# Side-chain swaps in a minibinder against a SnoaL-like protein

The target is a bacterial SnoaL-like domain-containing protein.

Target sequence: MQTNKDILIRANEAVAAGRYEEFLSYCDDDSVWTFVGDEVLEGKVAIRSYMEKTYIEPPIFDVEQLVGEGDYVTAVGKITLTDAHKKSTVYDYCDIWRVKEGKLFTLKAFVIENK

Starting binder sequence: SLAELLAGGGKSVLDLLEALGESEEIFRELVKAALARTRDLIADLSPEERAEALYEHVRKMAAEALVYTGDEELARRFEAEALEIAEEFIEENQ

Co-folded model of the target and the binder:
Amino acid sequence: MQTNKDILIRANEAVAAGRYEEFLSYCDDDSVWTFVGDEVLEGKVAIRSYMEKTYIEPPIFDVEQLVGEGDYVTAVGKITLTDAHKKSTVYDYCDIWRVKEGKLFTLKAFVIENK
Amino acid sequence: SLAELLAGGGKSVLDLLEALGESEEIFRELVKAALARTRDLIADLSPEERAEALYEHVRKMAAEALVYTGDEELARRFEAEALEIAEEFIEENQ
């Protein structure tokens, strides 16, 4: 049986492998991403555009905790992103996902540079 | 990192966990496939460094198994069986 945690695990494996359209197939058409203190992305077009602009190379996830309850899955750990100058930065992150009818529907993300 | 080693569309730790519960033969083949991909990425390292990287790959998968399931006994079984397979894999490929 595929759980909400399993849905997120497989989706993140796709994005970490650079398979971004596969990742988007796990997302609801009306998905909304909220980056706390930064921006809100509404719908797959905005999300695709964000990923194309932000992911110079696929992100590297180092998941330390994964907690599922009801419709929510929370992942906590570190994410490494590479910028256009090939500099990698490690962030601490907490992603609170809501799953709706087997699809990733909303994300509330806290992404803090680990200095 | 484990994420880097698993990138490229192969075997999810979820698939390995399912196999561990269902078929020792399938689990063995999936572990060997994952290790073969790591071996190919680290071919330029010394034999000792390659062996350590392969063991590290297994430890990272077991850590993910624990994170994903919250089940310490299952993660320990995963690690023990995968380490045996890694040892065999290293001997066969060196």
């Amino acid at each position: 049986m595929q759980t909400n945690k399993d849905i997120l695990i497989r989706a993140n494996e796709a994005v970490a492998a650079g398979r971004y359209e596969e990742f988007l197939s796990y997302c609801d058409d009306d998905s909304v991403w909220t980056f706390v203190g930064d921006e809100v992305l509404e719908g797959k077009v905005a999300i695709r555009s964000y990923m194309e602009k932000t992911y110079i190379e696929p992100p590297i996830f180092d998941v330390e905790q994964l907690v599922g309850e009801g419709d929510y899955v929370t992942a906590v750990g570190k994410i490494t992103l590479t910028d256009a100058h090939k500099k990698s930065t490690v962030y601490d992150y907490c992603d609170i996902w809501r799953v709706k009818e087997g699809k990733l529907f909303t994300l509330k993300a806290f992404v803090i540079e680990n200095k | 990192s484990l994420a880097e080693l698993l990138a490229g569309g192969g075997k999810s730790v979820l698939d390995l966990l399912e196999a561990l519960g269902e078929s020792e033969e399938i689990f063995r083949e999936l572990v060997k496939a994952a290790l073969a991909r790591t071996r190919d990425l680290i071919a330029d390292l010394s034999p000792e460094e390659r062996a350590e990287a392969l063991y590290e790959h297994v430890r990272k998968m077991a850590a993910e198994a624990l994170v994903y399931t919250g089940d310490e006994e299952l993660a320990r079984r995963f690690e023990a069986e995968a380490l045996e397979i890694a040892e065999e894999f290293i001997e066969e490929n060196q």

All structures and outcomes here come from computation rather than measurement.

## Trial 1: V67W

Does the binder gain or lose predicted affinity with V67W?

It loses a great deal, so the starting design remains the baseline, the best design so far. In binder helix 4, V67 rests against target V63, E64 and Q65. With tryptophan, the binder cannot be placed reliably, suggesting that the large ring does not fit against this strand.

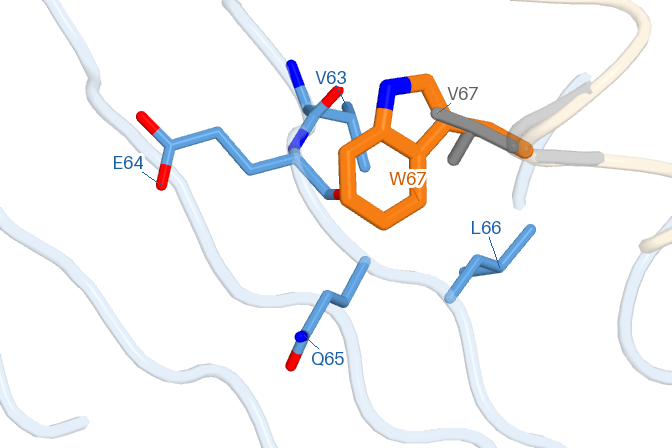
V67W overlaid on the baseline pose, with the old side chain gray, the new one orange, and target V63, E64, Q65 and L66 blue. Dashes in these pictures mark polar contacts in a single prediction; a bond that most other predictions lack is treated as absent in the text.

## Trial 2: Y68W

Is Y68W predicted to disrupt association with the target?

Yes, severely, and the swap is dropped. Y68, also in helix 4, lies against target I9 and hydrogen-bonds through its own backbone to target K5. The variant has no dependable pose, so an aromatic ring alone is apparently not enough.

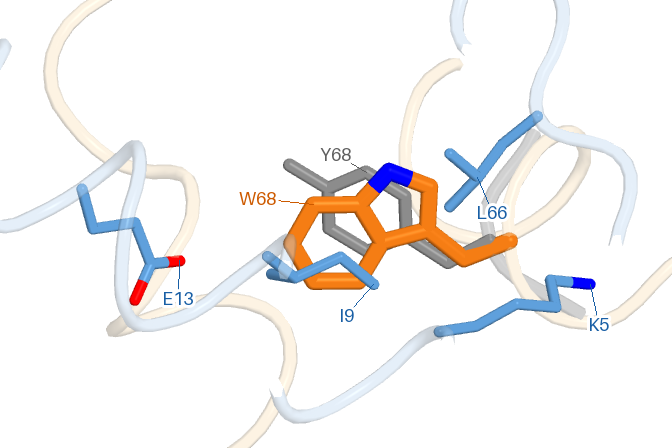
Y68W overlaid on the baseline pose, with target K5, I9, E13 and L66.

## Trial 3: L14Y

Where does L14Y stand relative to the baseline in predicted binding?

Far behind, so leucine stays. In binder helix 2, L14 nestles among target D6, I9 and R10. Tyrosine leaves the binding arrangement uncertain, perhaps because its longer, polar-tipped side chain suits this helical surface poorly.

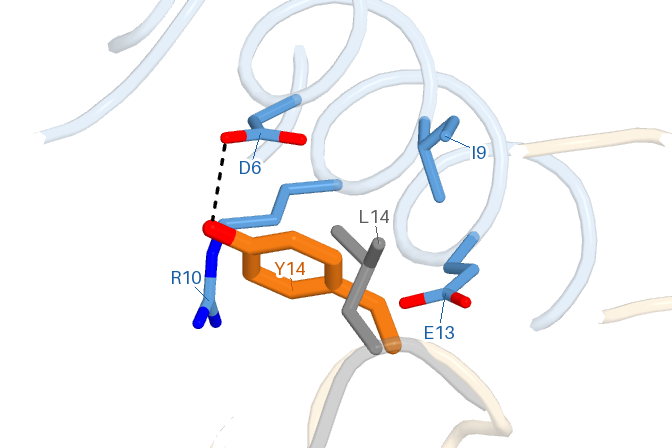
L14Y with target D6, I9, R10 and E13.

## Trial 4: E4W

Would E4W be expected to raise or lower binding?

Neither, most likely, and the baseline stands. In binder helix 1, E4 leans on target I60, whereas tryptophan only grazes it. The extra hydrophobic surface seems to go largely unused.

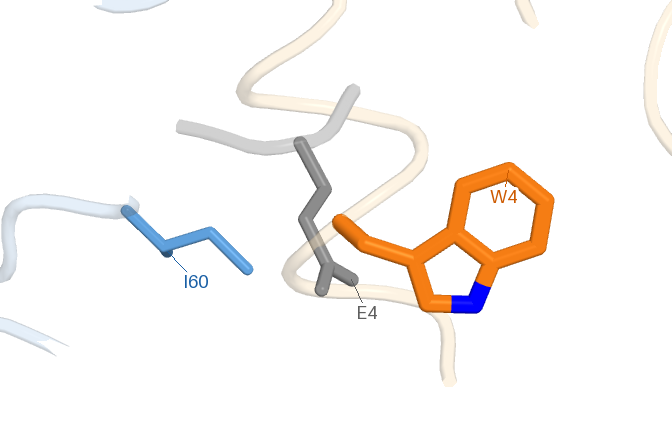
E4W with target I60.

## Trial 5: K11V

Does the K11V variant gain or lose predicted affinity?

It gains, and becomes the baseline. Neither lysine nor valine at this binder loop position keeps a consistent contact with the target. The pose shifts, but direct contacts do not explain the gain.

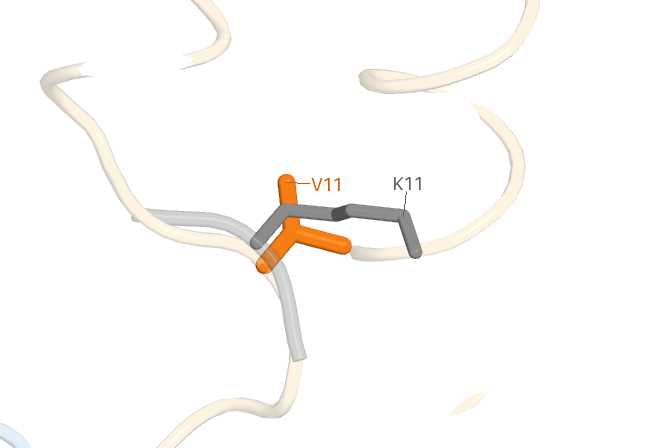
K11V, with no target residue close enough to draw.

## Trial 6: D15E

Does D15E disrupt the modelled association?

Yes, badly, so aspartate stays. D15 in binder helix 2 forms a salt bridge with target R10. Glutamate keeps the charge and adds one methylene group, yet no trustworthy complex emerges. The pairing may depend on reach as well as charge.

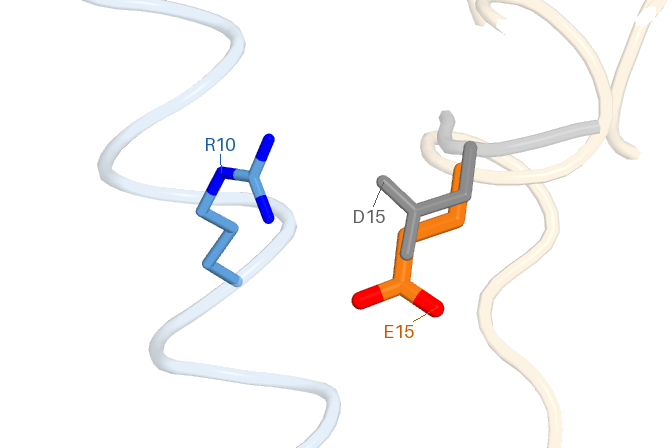
D15E with target R10.

## Trial 7: Y68M

How does Y68M compare with the baseline in predicted binding?

It falls far behind and is set aside. Methionine is hydrophobic but flexible, and the binder's placement becomes doubtful. It probably cannot reproduce the fit of tyrosine's flat ring against target I9.

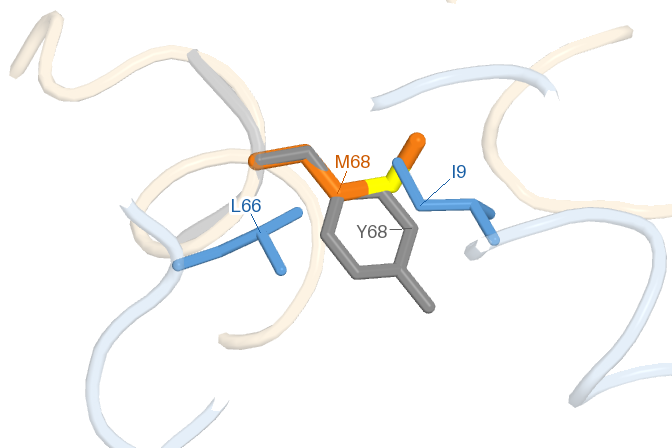
Y68M overlaid on the baseline pose, with target I9 and L66.

## Trial 8: Y68A

Is Y68A expected to raise or lower binding?

Lower it sharply, most likely, so the baseline holds. Alanine removes the ring that meets target I9, and no convincing pose remains. Although the hydrogen bond to target K5 uses the binder's backbone, the side chain may help position it.

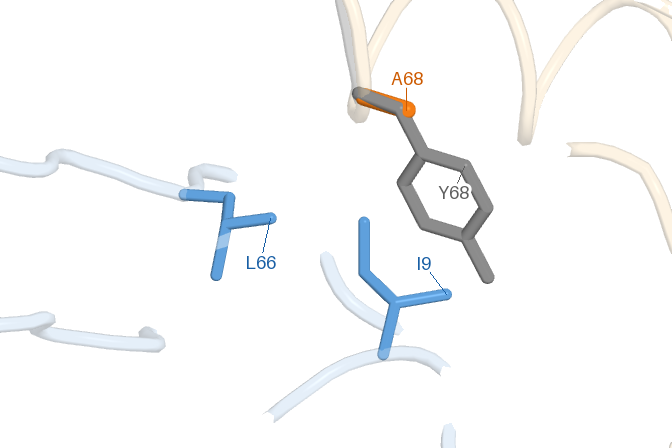
Y68A overlaid on the baseline pose, with target I9 and L66.

## Trial 9: L14E

Is predicted affinity gained or lost with L14E?

Much is lost, and leucine is kept. The variant has no reliable placement. Glutamate could in principle pair with target R10, but putting a negative charge beside target D6 and hydrophobic I9 plausibly costs more.

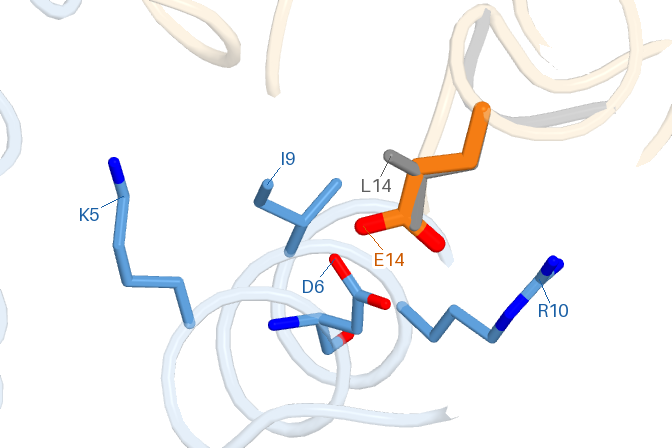
L14E overlaid on the baseline pose, with target K5, D6, I9 and R10.

## Trial 10: Y68L

Is Y68L predicted to disrupt association?

Yes, strongly, and the baseline is unchanged. Leucine would ordinarily suit a partner like target I9, yet the modelled complex is uncertain. As with methionine and tryptophan, hydrophobicity seems insufficient without tyrosine's shape.

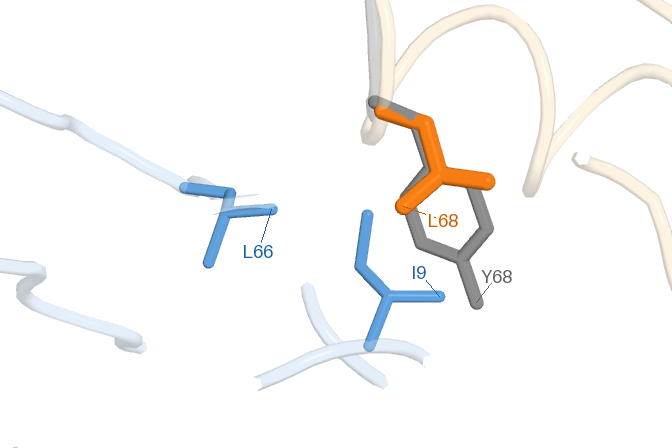
Y68L overlaid on the baseline pose, with target I9 and L66.

## Trial 11: G8T

Where does G8T stand against the baseline in computed binding?

About level, so it is not carried forward. G8, in a binder loop, brushes target A16 and A17, while threonine brushes only A16. Such marginal contact may be why the swap matters little.

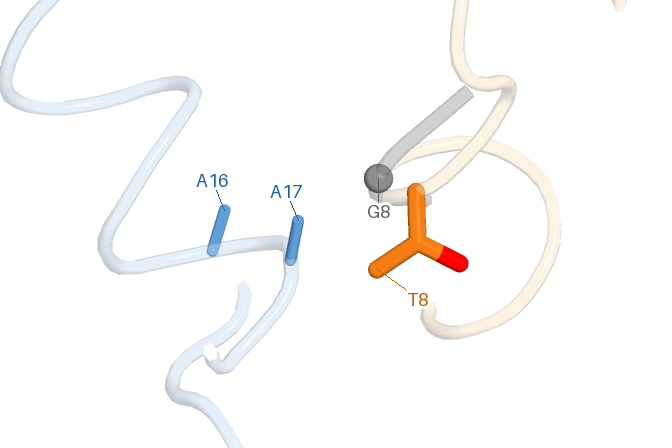
G8T with target A16 and A17.

## Trial 12: L14Y

With V11 now in the binder, would L14Y be expected to raise or lower binding?

Lower it greatly, as before, and leucine stays. The fit of L14 against target D6, I9 and R10 again gives way to an unreliable pose. The loop swap apparently does nothing to accommodate tyrosine.

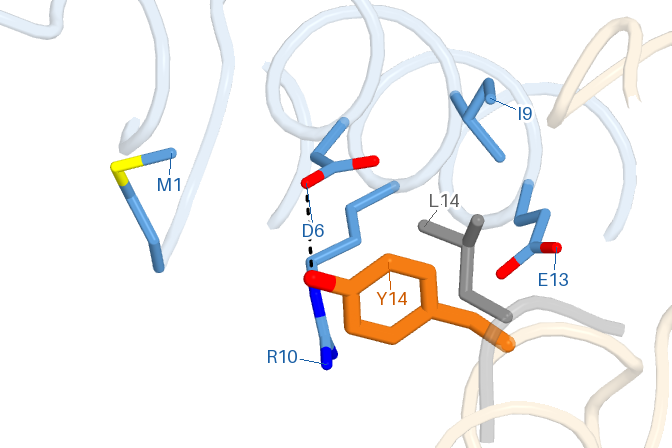
L14Y with target M1, D6, I9, R10 and E13.

## Trial 13: A63R

Does the A63R variant gain or lose predicted affinity?

It gains, and A63R joins K11V in the baseline. A63 in helix 4 has no lasting target contact, and arginine only just reaches target D62, though their opposite charges may help.

Elsewhere, the backbones of binder G9 and V13 gain hydrogen bonds to target R19 and E13, respectively, and binder K60 gains one to the backbone of target F61. Binder E4 loses its packing against target I60. The benefit may therefore be largely indirect.

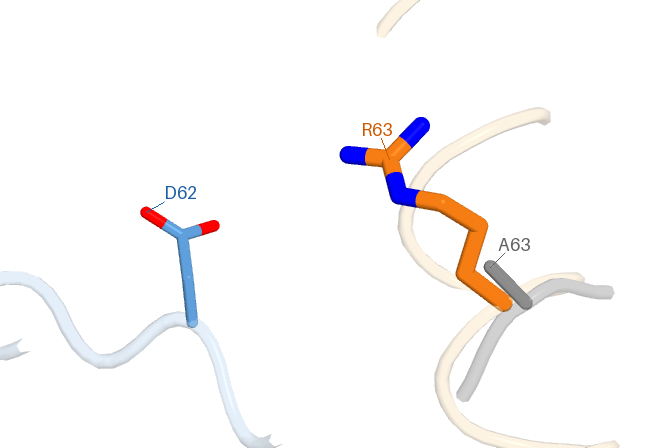
A63R with target D62.

## Trial 14: K60E

Does K60E disrupt the predicted association?

Yes, severely, so lysine stays. This helix 4 swap trades the hydrogen bond to target F61's backbone for a negative charge near target D62, which probably repels it. The pose shifts, binder G9 and V13 lose their bonds to target R19 and E13, and binder Y68 loses its packing against target V63.

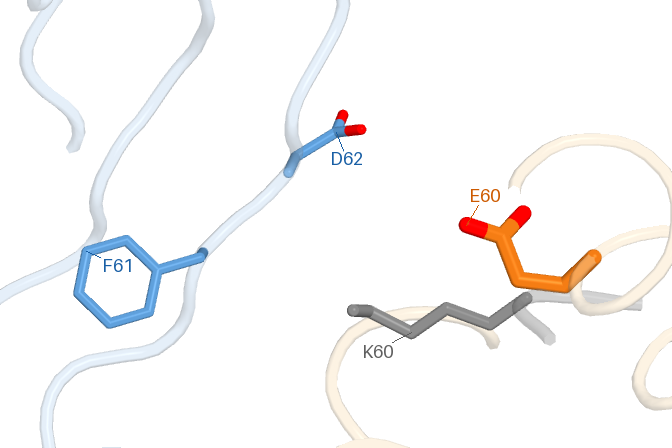
K60E with target F61 and D62.

## Trial 15: E64N

Where does E64N stand relative to the baseline in predicted binding?

Ahead, and it is carried forward. Both side chains at this helix 4 position only skim target V63. Binder G9 loses its bond to target R19, and binder Y68 its packing against target V63, so the contacts do not explain the gain. Removing a negative charge near the target's acidic strand is one possible reason.

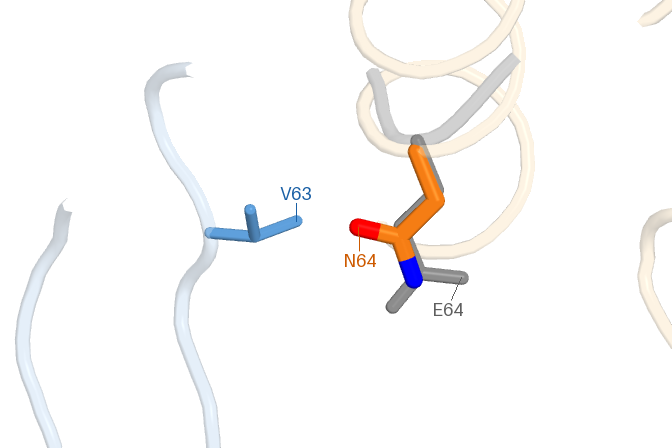
E64N with target V63.

## Trial 16: Y68V

Should Y68V be expected to raise or lower binding?

Lower it by a wide margin, so tyrosine stays. Valine still meets target I9, but the backbone hydrogen bond to target K5 and the packing against target L66 disappear. It seems too short to span the patch that tyrosine covers.

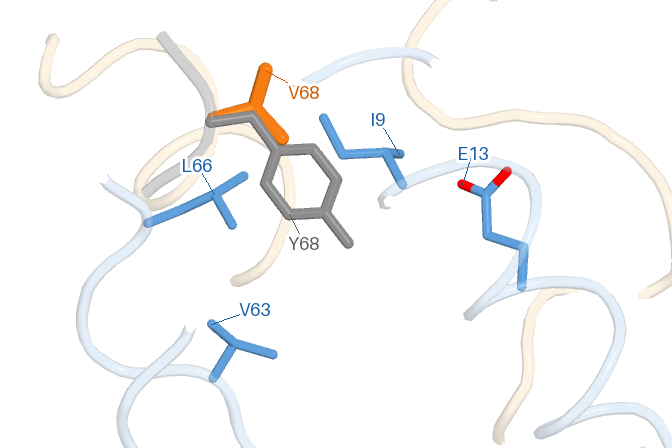
Y68V with target I9, E13, V63 and L66.

## Trial 17: N64F

Does the binder gain or lose predicted affinity with N64F?

It loses heavily, and asparagine is kept. Where N64 lightly touches target V63, phenylalanine presses against both V63 and I9 of the target, and the pose shifts. Binder Y68 gains a hydrogen bond to target D6 but loses its bond to target K5 and its packing against target L66. Binder K60 loses a salt bridge with target D62. The added bulk appears to displace more valuable contacts than it creates.

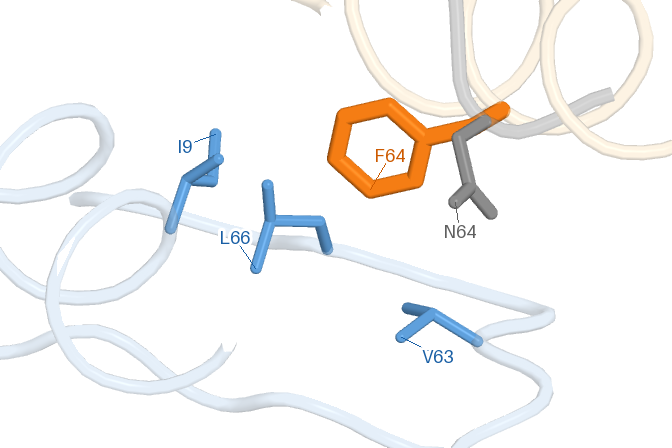
N64F with target I9, V63 and L66.

## Trial 18: Y68K

Is Y68K predicted to disrupt association with the target?

Yes, drastically, and the baseline stands. The binder can no longer be positioned with confidence. A flexible, charged lysine is presumably a poor substitute for a ring lying against target I9 and L66, especially near the target's positive K5.

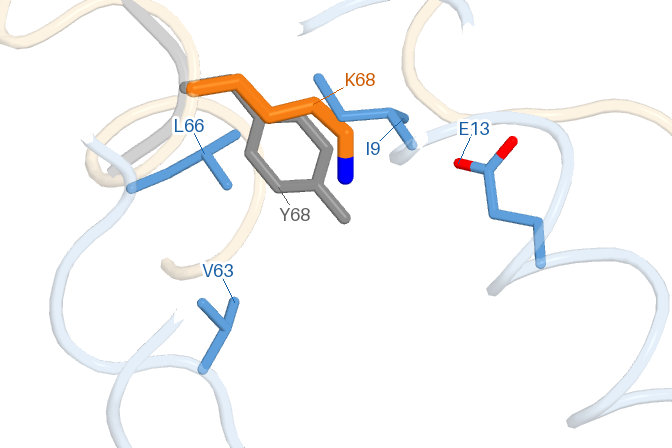
Y68K overlaid on the baseline pose, with target I9, E13, V63 and L66.

## Which design ranks best overall?

The trial 15 design, carrying K11V, A63R and E64N, ranks far above the start in predicted binding, and its interface is modelled with confidence.

Final binder sequence: SLAELLAGGGVSVLDLLEALGESEEIFRELVKAALARTRDLIADLSPEERAEALYEHVRKMARNALVYTGDEELARRFEAEALEIAEEFIEENQ

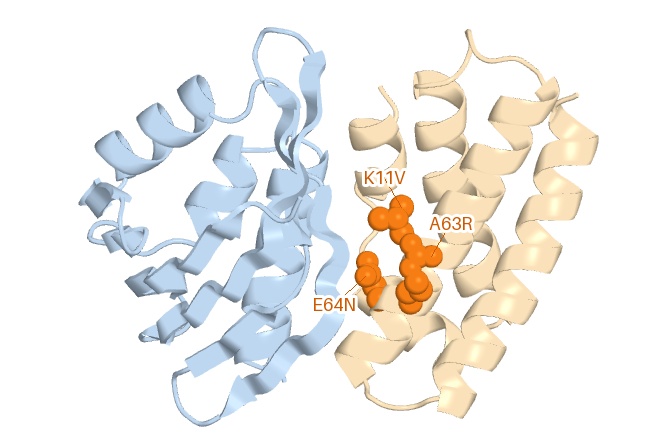
The final complex, with the target pale blue, the binder pale orange and the side chains that differ from the start as orange spheres.

## What does this target want from a binder?

Against the target's helix, the predictions favor a compact hydrophobic leucine at binder position 14, among target D6, I9 and R10, and a short acidic aspartate at 15 to pair with R10. Binder S12 and the backbone of V13 hydrogen-bond to target E13. Binder A3, E4 and A7 add packing against target I60, P58 and A16, respectively.

Along the target's strand, they favor a positive lysine at binder position 60 for target F61's backbone and D62, and a small valine at 67 against target V63, E64 and Q65. Tyrosine at binder position 68 spans target K5, I9 and L66, and every replacement tried fares far worse. Binder V11, R63 and N64 are preferred despite little or no direct contact.

The predictions argue against large rings at binder positions 14, 64 and 67, negative charge at 14, 60 and probably 64, and a longer acid at 15.